Engineer: The target is a bacterial solute-binding protein family 5 domain-containing protein: MVRDGLVFKDEDGQVIFNQYSFCELVKHLLVELVGISYEEASQTVERSPLAAPVSNVMGVAVFSHDLPYYWAMFFYYGNGYWWEKGIPAQPEDMDAYEALEKKIMEEFDLKEPFEWE

The starting antibody Fv, numbered sequentially along its heavy (H:) and light (L:) chains, is: VH: EVQLVQSGAEVKKPGSSVKVSCKASGYHFKASSFHWVRQAPGQGLEWIGEIIPVYDKGNYNQKFKDRATLTVDKSTSTAYMELSSLRSEDTAVYYCAREDPKIRRYKLLAIWGQGTLVTVSS VL: DIQMTQSPSSVSASVGDRVTITCKASQGIGKWFAWYQQKPGKSPKLLIYASNKLASGVPSRFSDSGSGTDFTLTISSLQPEDFATYFCQQTNELPFTFGGGTKVEIK

Here is the predicted structure of the unmutated complex.
């Protein structure tokens, strides 16, 4: 099961992966941006690699490379969602998008998904 | 703070290969992408690709996919760009560039190496 | 691939002039664009991104505008140190693509 507080270390440093919080953020982004139910969003995320066990820093770095928006759209609409479906490749207004992330995290008491040291 | 230092200028014959290095200083090297961009003399900028440390393979501009290989040596914090089957039109300054961690969400080329001139002539 | 068409290719201007450079994307890119300054023999330097977000140390005489496909960079009062080539870039999707550049020459 996914949980917060997963710690991974290598020779260059440490990351705390709050995987539960990351998955919940992606689910709520789907609710807010696509307009699907939380139940459908949960099924989408739980079938994806986002909810799979992670074993090292490199696995966490994969998810931290792109916005939660990207992962939401990728796993719901599929690879190439911007050219095949006309869904914006990136949030069109990054300030509004970051405000939405913050609102979701506050409303649902979520932690920062990635805490690098 | 973060610096990118590239290998020196190269002179190559058509049909050969070149391998340019880019040594990074700083922490969390694996968490940031390295980008490669070239600039022919008097010309604009052309994105070659990026290497994402968590994958063995990078993302490539389709133009270069059959000739370019991007790699990273984690033990030396050094990224490499190899370009094969060189032609005279590959004469350019080759830059490595990296995202600034503070604005990484915008995927901007904020930190640049000094560039490596590669000259391809018969 | 998204093509970035930049104009003019060069500008001759005097210190104190207002300089405007334009860039057009072949398809909508929202505000996912950036501008770079490059002086002769130097690496490009990030200048402005995502509509009016100035990179560290960039003076306020630089501004940009646009969303969608049409974008401008403005230097409100050209200074001697602004002699350089300027490039736009889209950051919306891979491959990243740049405009052809605008050389600003001081008269």
């Amino acid at each position: 099961m996914v949980r917060d507080g997963l710690v991974f270390k290598d020779e260059d440093g440490q990351v705390i992966f709050n995987q539960y919080s990351f998955c919940e953020l992606v689910k709520h982004l789907l609710v807010e941006l696509v307009g699907i139910s939380y139940e459908e969003a949960s099924q989408t995320v739980e079938r994806s690699p986002l909810a799979a066990p992670v074993s090292n820093v490199m696995g966490v770095a994969v998810f931290s490379h792109d916005l939660p928006y990207y992962w939401a759209m990728f796993f719901y609409y599929g690879n190439g969602y911007w050219w095949e479906k006309g869904i914006p490749a990136q949030p069109e207004d990054m300030d509004a998008y970051e405000a939405l992330e913050k609102k979701i995290m506050e409303e649902f008491d979520l932690k920062e998904p990635f805490e690098w040291e | 703070e973060v610096q990118l230092v590239q290998s020196g200028a190269e002179v190559k014959k058509p049909g050969s290969s070149v391998k340019v290095s880019c040594k990074a200083s700083g922490y969390h090297f694996k968490a940031s992408s390295f980008h490669w961009v070239r600039q022919a003399p008097g010309q604009g900028l052309e994105w070659i690709g990026e290497i994402i440390p968590v994958y063995d393979k990078g993302n490539y501009n389709q133009k270069f996919k059959d000739r370019a290989t991007l790699t990273v040596d984690k033990s030396t914090s050094t990224a490499y760009m190899e370009l094969s089957s060189l032609r005279s039109e590959d004469t350019a300054v080759y830059y490595c560039a990296r995202e600034d961690p503070k604005i990484r969400r915008y995927k901007l080329l904020a930190i640049w190496g000094q560039g490596t001139l590669v000259t391809v002539s018969s | 691939d998204i093509q970035m068409t930049q104009s003019p290719s060069s500008v001759s201007a005097s210190v104190g002039d207002r300089v405007t450079i334009t860039c057009k994307a072949s398809q909508g890119i929202g505000k996912w664009f950036a501008w770079y300054q490059q002086k002769p023999g130097k690496s490009p330097k990030l200048l402005i991104y995502a509509s009016n977000k100035l990179a560290s140390g960039v003076p306020s005489r630089f501004s940009d505008s646009g969303s969608g496909t049409d974008f401008t960079l403005t230097i409100s009062s050209l200074q001697p140190e602004d002699f350089a080539t300027y490039f736009c870039q889209q950051t919306n999707e891979l491959p990243f693509t740049f405009g052809g550049g605008t050389k600003v020459e001081i008269k």

Analyst: Every structure and binding outcome here is computed, and none is measured.

Engineer: Does tyrosine in place of L:Glu93 give better affinity than the starting design has?

Analyst: No, predicted affinity is about equal. Neither residue makes a lasting contact with the target from this CDR-L3 position, so trading a charge for an aromatic ring seems to matter little. The start remains the incumbent.

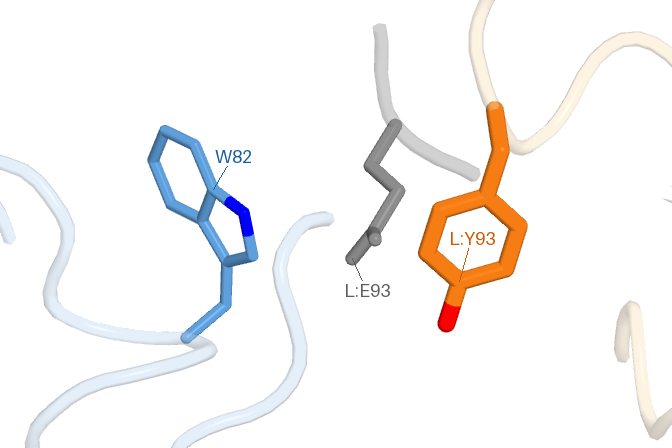
Tyrosine in place of L:Glu93 is shown with target Trp82, the old side chain in gray, the new in orange and the target in blue. Each close-up shows one of several predicted models, with close polar atoms joined by dashes; a bond that most other predictions lack is treated as absent in the text.

Engineer: Is binding better with valine in place of both H:Ile52 and L:Thr91, or not?

Analyst: Not better; it is predicted to be about unchanged. In CDR-H2, the shorter valine still rests against target His65. In CDR-L3, threonine only grazes target Gln90, while valine makes a backbone hydrogen bond to it. H:His28 also picks up target Gln14, but these additions bring no evident benefit, and neither substitution is kept.

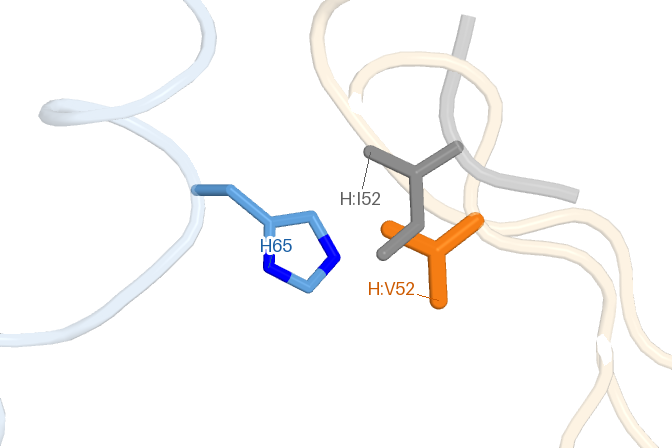
Valine in place of H:Ile52 is shown with target His65.

Engineer: Take leucine in place of H:Ser33 and methionine in place of H:Arg105. Is the effect on affinity positive, negative, or null?

Analyst: Negative, and the predicted loss is large. In the incumbent, H:Ser33 of CDR-H1 hydrogen-bonds to target His65, while H:Arg105 of CDR-H3 lies against target Leu67 and Met94 and forms salt bridges with Glu98 and Glu101. Hydrophobic replacements would presumably forfeit those polar interactions, but this mutant cannot be placed reliably on the target, so its contacts are unknown.

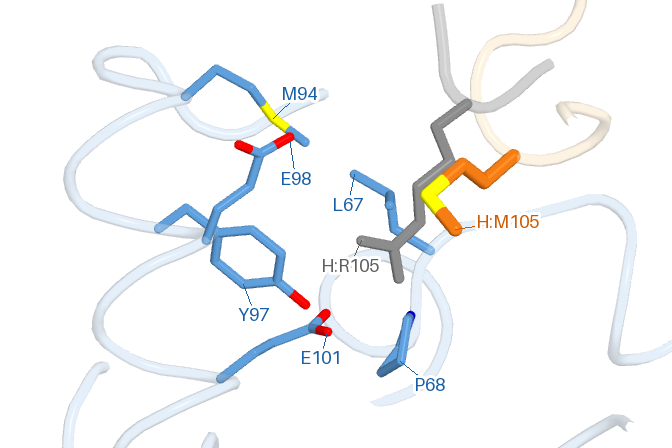
Methionine in place of H:Arg105 is shown with target Leu67, Met94, Glu98 and Glu101.

Engineer: I'm deciding whether to order the mutant with arginine in place of H:His28 and tyrosine in place of both L:Gly30 and L:Trp32. Does it bind better or worse than the incumbent?

Analyst: Better; predicted binding improves. In CDR-H1, H:Arg28 keeps histidine's contact with target Trp116 and its hydrogen bond to the Glu117 backbone, and adds a salt bridge to Asp10 and packing against Asp12. A long cation plausibly suits that acidic patch.

In CDR-L1, L:Tyr30 lies against target Glu92 and hydrogen-bonds to it, where glycine had no stable contact. L:Tyr32 preserves tryptophan's contacts with target Gln90, Met94 and the Pro91 backbone, and now packs against that proline too. Elsewhere, H:Tyr106 gains a hydrogen bond to target Asp95. The credit cannot be divided, and all three substitutions enter the new incumbent.

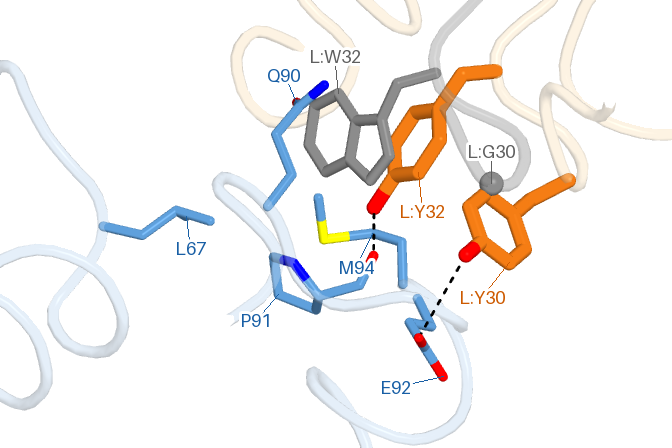
Tyrosines in place of L:Trp32 and L:Gly30 are shown with target Gln90, Pro91, Glu92 and Met94.

Engineer: Does aspartate in place of H:Ser33 give better affinity than the incumbent has?

Analyst: Yes, better predicted affinity. Serine only brushes target His65 in the incumbent, whereas aspartate packs against it and forms a hydrogen bond. A carboxylate is a good acceptor for a histidine NH, which may explain the gain even though H:Arg105 loses its hold on target Glu98. H:Asp33 is carried forward.

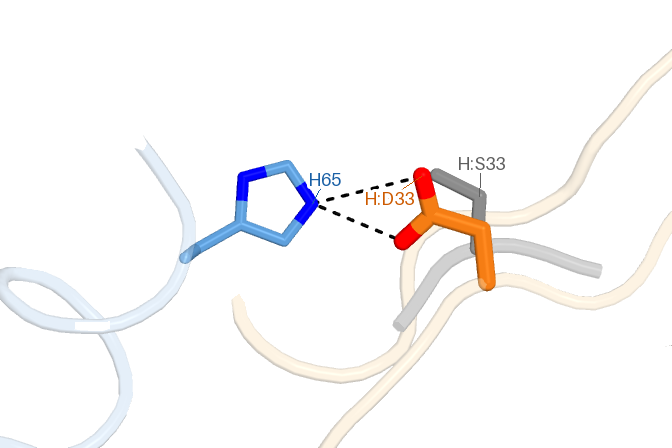
Aspartate in place of H:Ser33 is shown with target His65.

Engineer: Is binding better with asparagine in place of L:Tyr32, or not?

Analyst: It's predicted to be worse. Tyrosine covers target Gln90, Pro91 and Met94 and hydrogen-bonds to the Pro91 backbone. Asparagine merely skims Glu92, and L:Asn92 loses its backbone hydrogen bond to target Gln90. The small amide probably cannot span this loop as a ring does, so tyrosine stays.

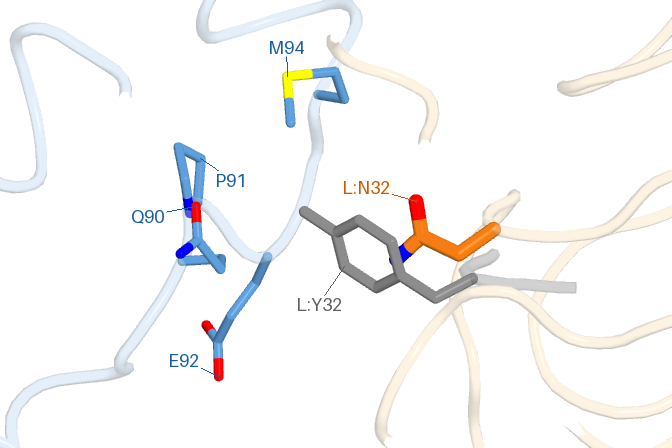
Asparagine in place of L:Tyr32 is shown with target Gln90, Pro91, Glu92 and Met94.

Engineer: With leucine in place of H:Tyr55 and arginine in place of L:Tyr32, is the effect positive, negative, or null?

Analyst: Strongly negative, by prediction. H:Tyr55 in CDR-H2 sits against target Val62 and His65 and hydrogen-bonds to Asp66; leucine maintains none of this. L:Arg32 keeps the bond to the target's Pro91 backbone but lacks tyrosine's packing. Losing either ring could be costly, and the mutant does not separate them. Both tyrosines stay.

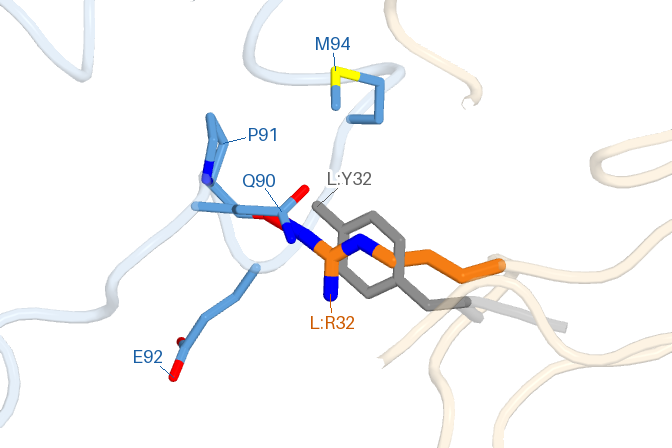
Arginine in place of L:Tyr32 is shown with target Gln90, Pro91, Glu92 and Met94.

Engineer: Suppose I order leucine in place of H:Asp33. Does it bind better or worse than the incumbent?

Analyst: Worse; computed binding drops sharply. Leucine's side chain cannot hydrogen-bond to target His65 and scarcely meets it. Nearby, H:Val54 loses that histidine and H:Tyr55 loses its bond to target Asp66. The site appears to want a small polar partner, which suggests this leucine also contributed to the earlier loss alongside H:Met105. Aspartate stays.

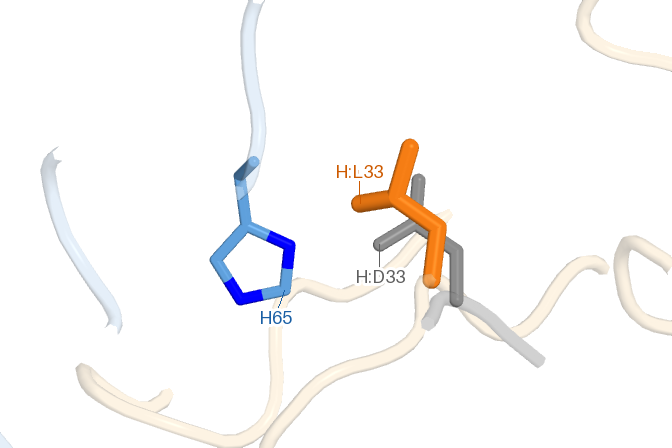
Leucine in place of H:Asp33 is shown with target His65.

Engineer: Do tyrosine in place of H:Lys30, tryptophan in place of H:Val54 and serine in place of L:Asn92 give better affinity?

Analyst: No, far poorer predicted affinity. H:Tyr30 keeps contact with target Met58 but gives up lysine's salt bridges to Asp10, Glu11 and Asp12. H:Trp54 still meets target Met58 and His65, trading Ala61 for Val62, while neighboring H:Tyr55 loses target Val62, His65 and Asp66, perhaps crowded out by the indole. L:Ser92 retains the backbone hydrogen bond to target Gln90. The heavy-chain changes look the likelier causes, though neither is isolated. The incumbent stands.

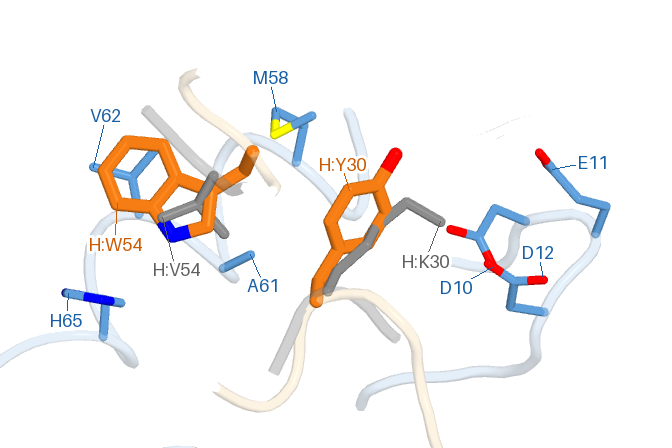
Tryptophan in place of H:Val54 and tyrosine in place of H:Lys30 are shown with target Asp10, Glu11, Asp12, Met58, Val62 and His65.

Engineer: Is binding better with isoleucine in place of both H:Tyr27 and H:Val54, plus arginine in place of H:Tyr55, or not?

Analyst: It's much worse in the prediction. In CDR-H1, H:Ile27 loses tyrosine's faint contact with target Asp12. H:Ile54 keeps valine's packing and adds target Val62. H:Arg55 forms a salt bridge with target Asp66 but gives up the ring's packing against Val62 and His65. Charge pairing may be a poor substitute for that ring, although the other substitutions could share the blame. None is kept.

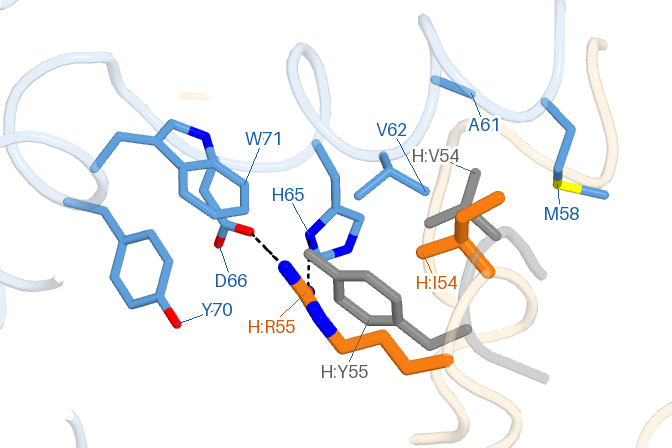
Isoleucine in place of H:Val54 and arginine in place of H:Tyr55 are shown with target Met58, Ala61, Val62, His65 and Asp66.

Engineer: Is the effect of threonine in place of L:Lys53 and asparagine in place of L:Thr91 positive, negative, or null?

Analyst: Negative for predicted affinity. L:Lys53 in CDR-L2 forms a salt bridge with target Asp95, which short, neutral threonine cannot replace. L:Asn91 turns a glancing contact with target Gln90 into a backbone hydrogen bond, but L:Tyr32 slips off target Met94. The missing salt bridge is a plausible cause, unproven in this pair. The incumbent holds.

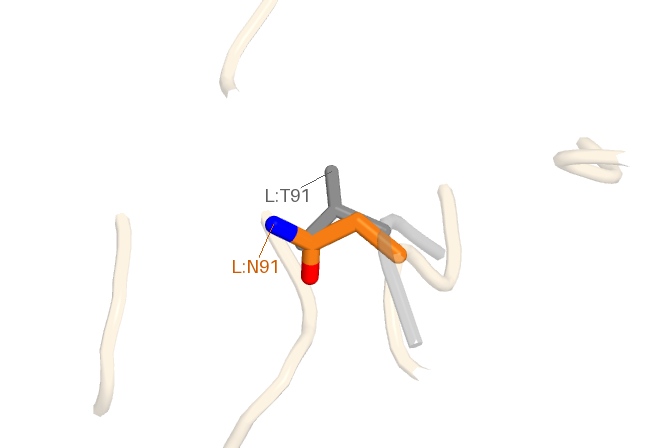
Asparagine in place of L:Thr91 is shown with no target residue near enough to draw.

Engineer: I might order serine in place of H:Arg104, with lysine in place of both H:Arg105 and L:Tyr30. Does that bind better or worse?

Analyst: Worse; predicted binding drops. H:Arg104 rests on target His65 and hydrogen-bonds to the backbone there and at Ser64, while serine makes no persistent contact. H:Lys105 keeps target Leu67, adds Met94 and pairs with Glu98 instead of Glu101. L:Lys30 still lies against target Glu92 but lacks tyrosine's hydrogen bond. The lost hydrogen bonds may account for the drop, and the mutant is set aside.

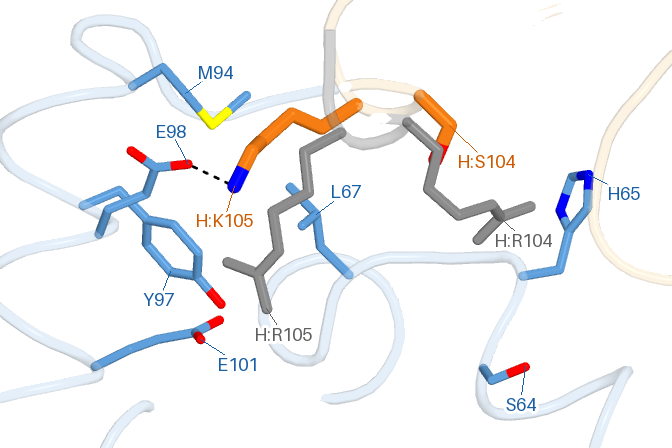
Lysine in place of H:Arg105 and serine in place of H:Arg104 are shown with target Ser64, His65, Leu67, Glu98 and Glu101.

Engineer: Does isoleucine in place of H:Ala31 give better affinity than the incumbent has?

Analyst: Yes, better computed affinity. Alanine has no stable contact from this CDR-H1 position, whereas isoleucine reaches target Ala61 and Trp116. H:Arg28 also gains a hydrogen bond to the target's Gln14 backbone. The new hydrophobic contact probably helps outweigh the packing that H:Lys30 and H:Val54 lose, including that on target Met58. H:Ile31 joins the incumbent.

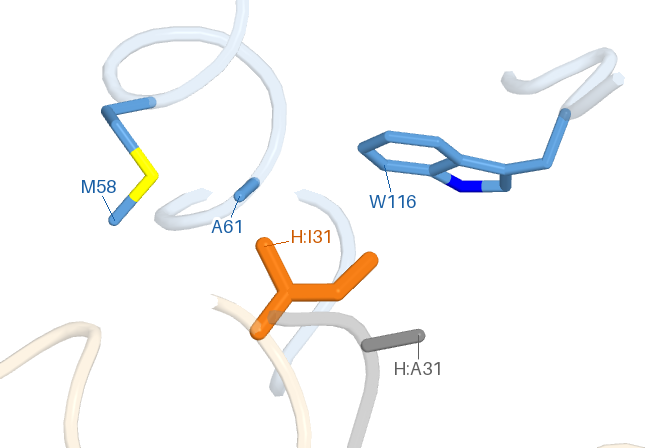
Isoleucine in place of H:Ala31 is shown with target Met58, Ala61 and Trp116.

Engineer: Is binding better with isoleucine in place of H:Lys30, or not?

Analyst: Not better; modelled binding is about unchanged. Lysine's salt bridge with target Glu11 gives way to packing against Met58. H:Val54 regains target His65, while H:Ile31 loses target Ala61 and H:Arg28 its bond to target Gln14. The exchanges seem to cancel, so the incumbent keeps lysine.

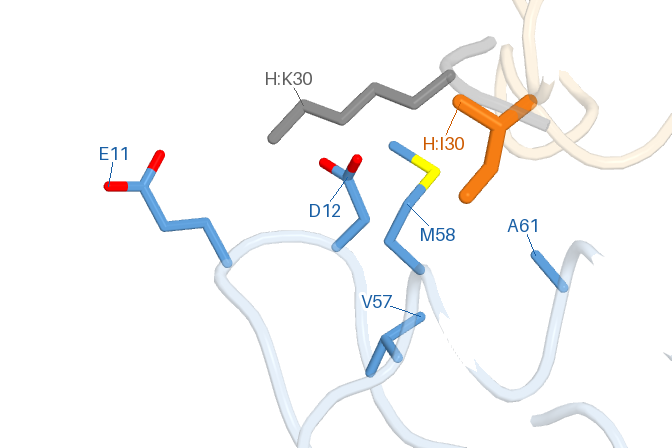
Isoleucine in place of H:Lys30 is shown with target Glu11, Asp12, Met58 and Ala61.

Engineer: Combine isoleucine in place of H:Lys30 with glycine in place of H:Arg105. Is the effect positive, negative, or null?

Analyst: Positive, by prediction. H:Ile30 trades target Glu11 for Met58 and Ala61. H:Gly105 gives up arginine's salt bridges to target Glu98 and Glu101 and only grazes Leu67, Gln90 and Met94. However, H:Arg104 now packs against target Leu67 and pairs with Glu98. Since the isoleucine alone changes little, glycine likely makes the difference in this background, perhaps by giving its neighbor room or flexibility to take over. Both substitutions are carried forward.

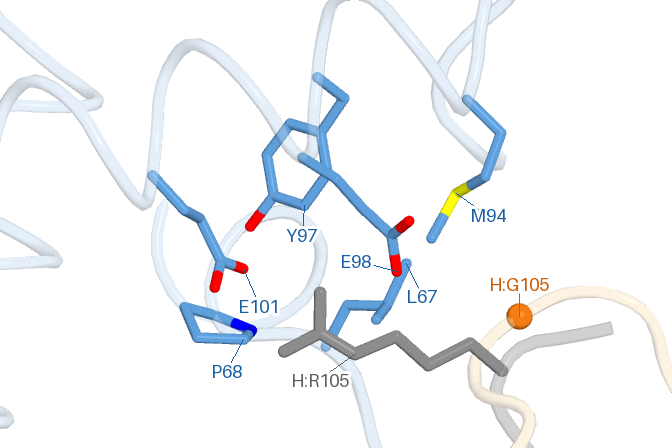
Glycine in place of H:Arg105 is shown with target Leu67, Met94, Glu98 and Glu101.

Engineer: I'm considering ordering arginine in place of L:Lys53. Does it bind better or worse than the incumbent?

Analyst: Neither; it's expected to be about the same. Arginine keeps the salt bridge to target Asp95 and adds Glu98, and L:Lys31 also pairs with target Asp95. But H:Arg104 loses target Glu98, so the arginines may simply compete for that carboxylate. Lysine stays.

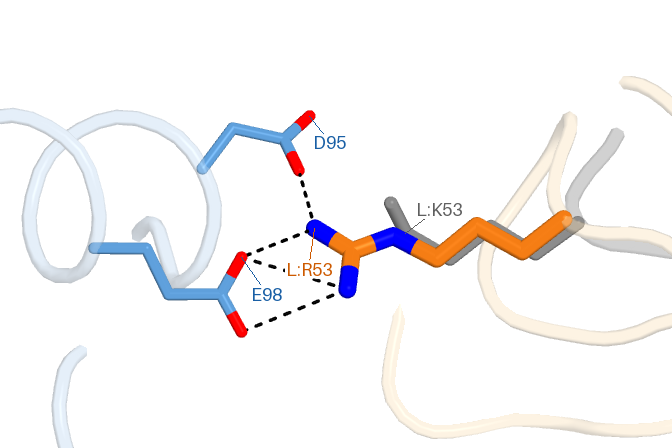
Arginine in place of L:Lys53 is shown with target Asp95 and Glu98.

Engineer: Does valine in place of H:Ile30 give better affinity?

Analyst: No, about equal predicted affinity. Valine retains target Met58 but no longer reaches Ala61, and H:Arg28 loses contact with target Gly13. Those contacts apparently matter little. The incumbent keeps isoleucine.

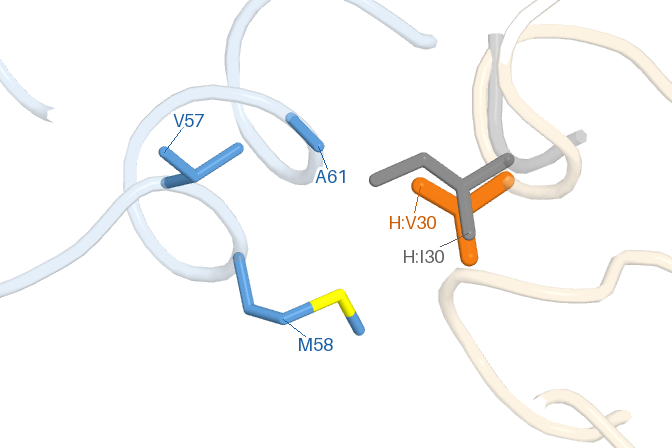
Valine in place of H:Ile30 is shown with target Val57, Met58 and Ala61.

Engineer: Which design ranks highest overall?

Analyst: The one carrying H:Arg28, H:Ile30, H:Ile31, H:Asp33, H:Gly105, L:Tyr30 and L:Tyr32. It is predicted to bind far better than the start, with a confidently modelled interface. Its sequence is: VH: EVQLVQSGAEVKKPGSSVKVSCKASGYRFIISDFHWVRQAPGQGLEWIGEIIPVYDKGNYNQKFKDRATLTVDKSTSTAYMELSSLRSEDTAVYYCAREDPKIRGYKLLAIWGQGTLVTVSS VL: DIQMTQSPSSVSASVGDRVTITCKASQGIYKYFAWYQQKPGKSPKLLIYASNKLASGVPSRFSDSGSGTDFTLTISSLQPEDFATYFCQQTNELPFTFGGGTKVEIK

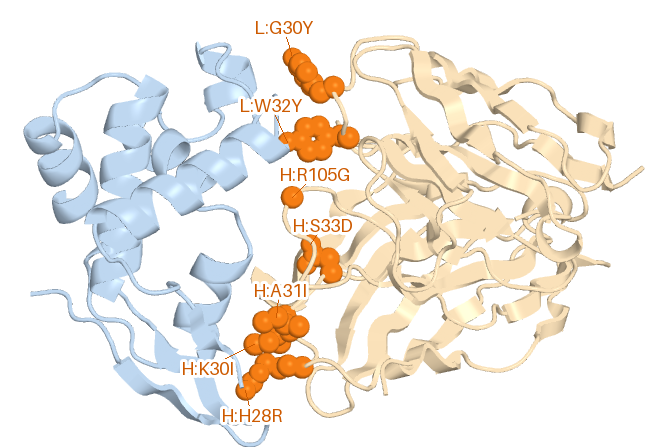
The whole final complex is shown with the target pale blue, the binder pale orange and side chains that differ from the start as orange spheres.

Engineer: What does this target want from a binder?

Analyst: Around target His65, the predictions favor a small hydrogen-bond acceptor, H:Asp33, flanked by aliphatic H:Ile52 and H:Val54 and by H:Tyr55, which also bonds to target Asp66. Target Trp116 suits hydrophobic H:Ile31, with H:Arg28 reaching across to target Asp10. Isoleucine and valine serve about equally at H:30, against target Met58.

The target loop from Gln90 to Glu92 appears to prefer rings that also hydrogen-bond, L:Tyr30 and L:Tyr32, though their gain is shared with H:Arg28. The acidic target helix bearing Asp95, Glu98 and Glu101 takes cations at L:53 and H:104, with glycine at H:105; their placement seems to count for more than total charge.

The predictions most directly disfavor leucine at H:33 and asparagine at L:32. On the weaker evidence of combined substitutions, they also argue against replacing H:Tyr55, putting a bulky ring at H:54, or removing the charge of L:Lys53 or H:Arg104.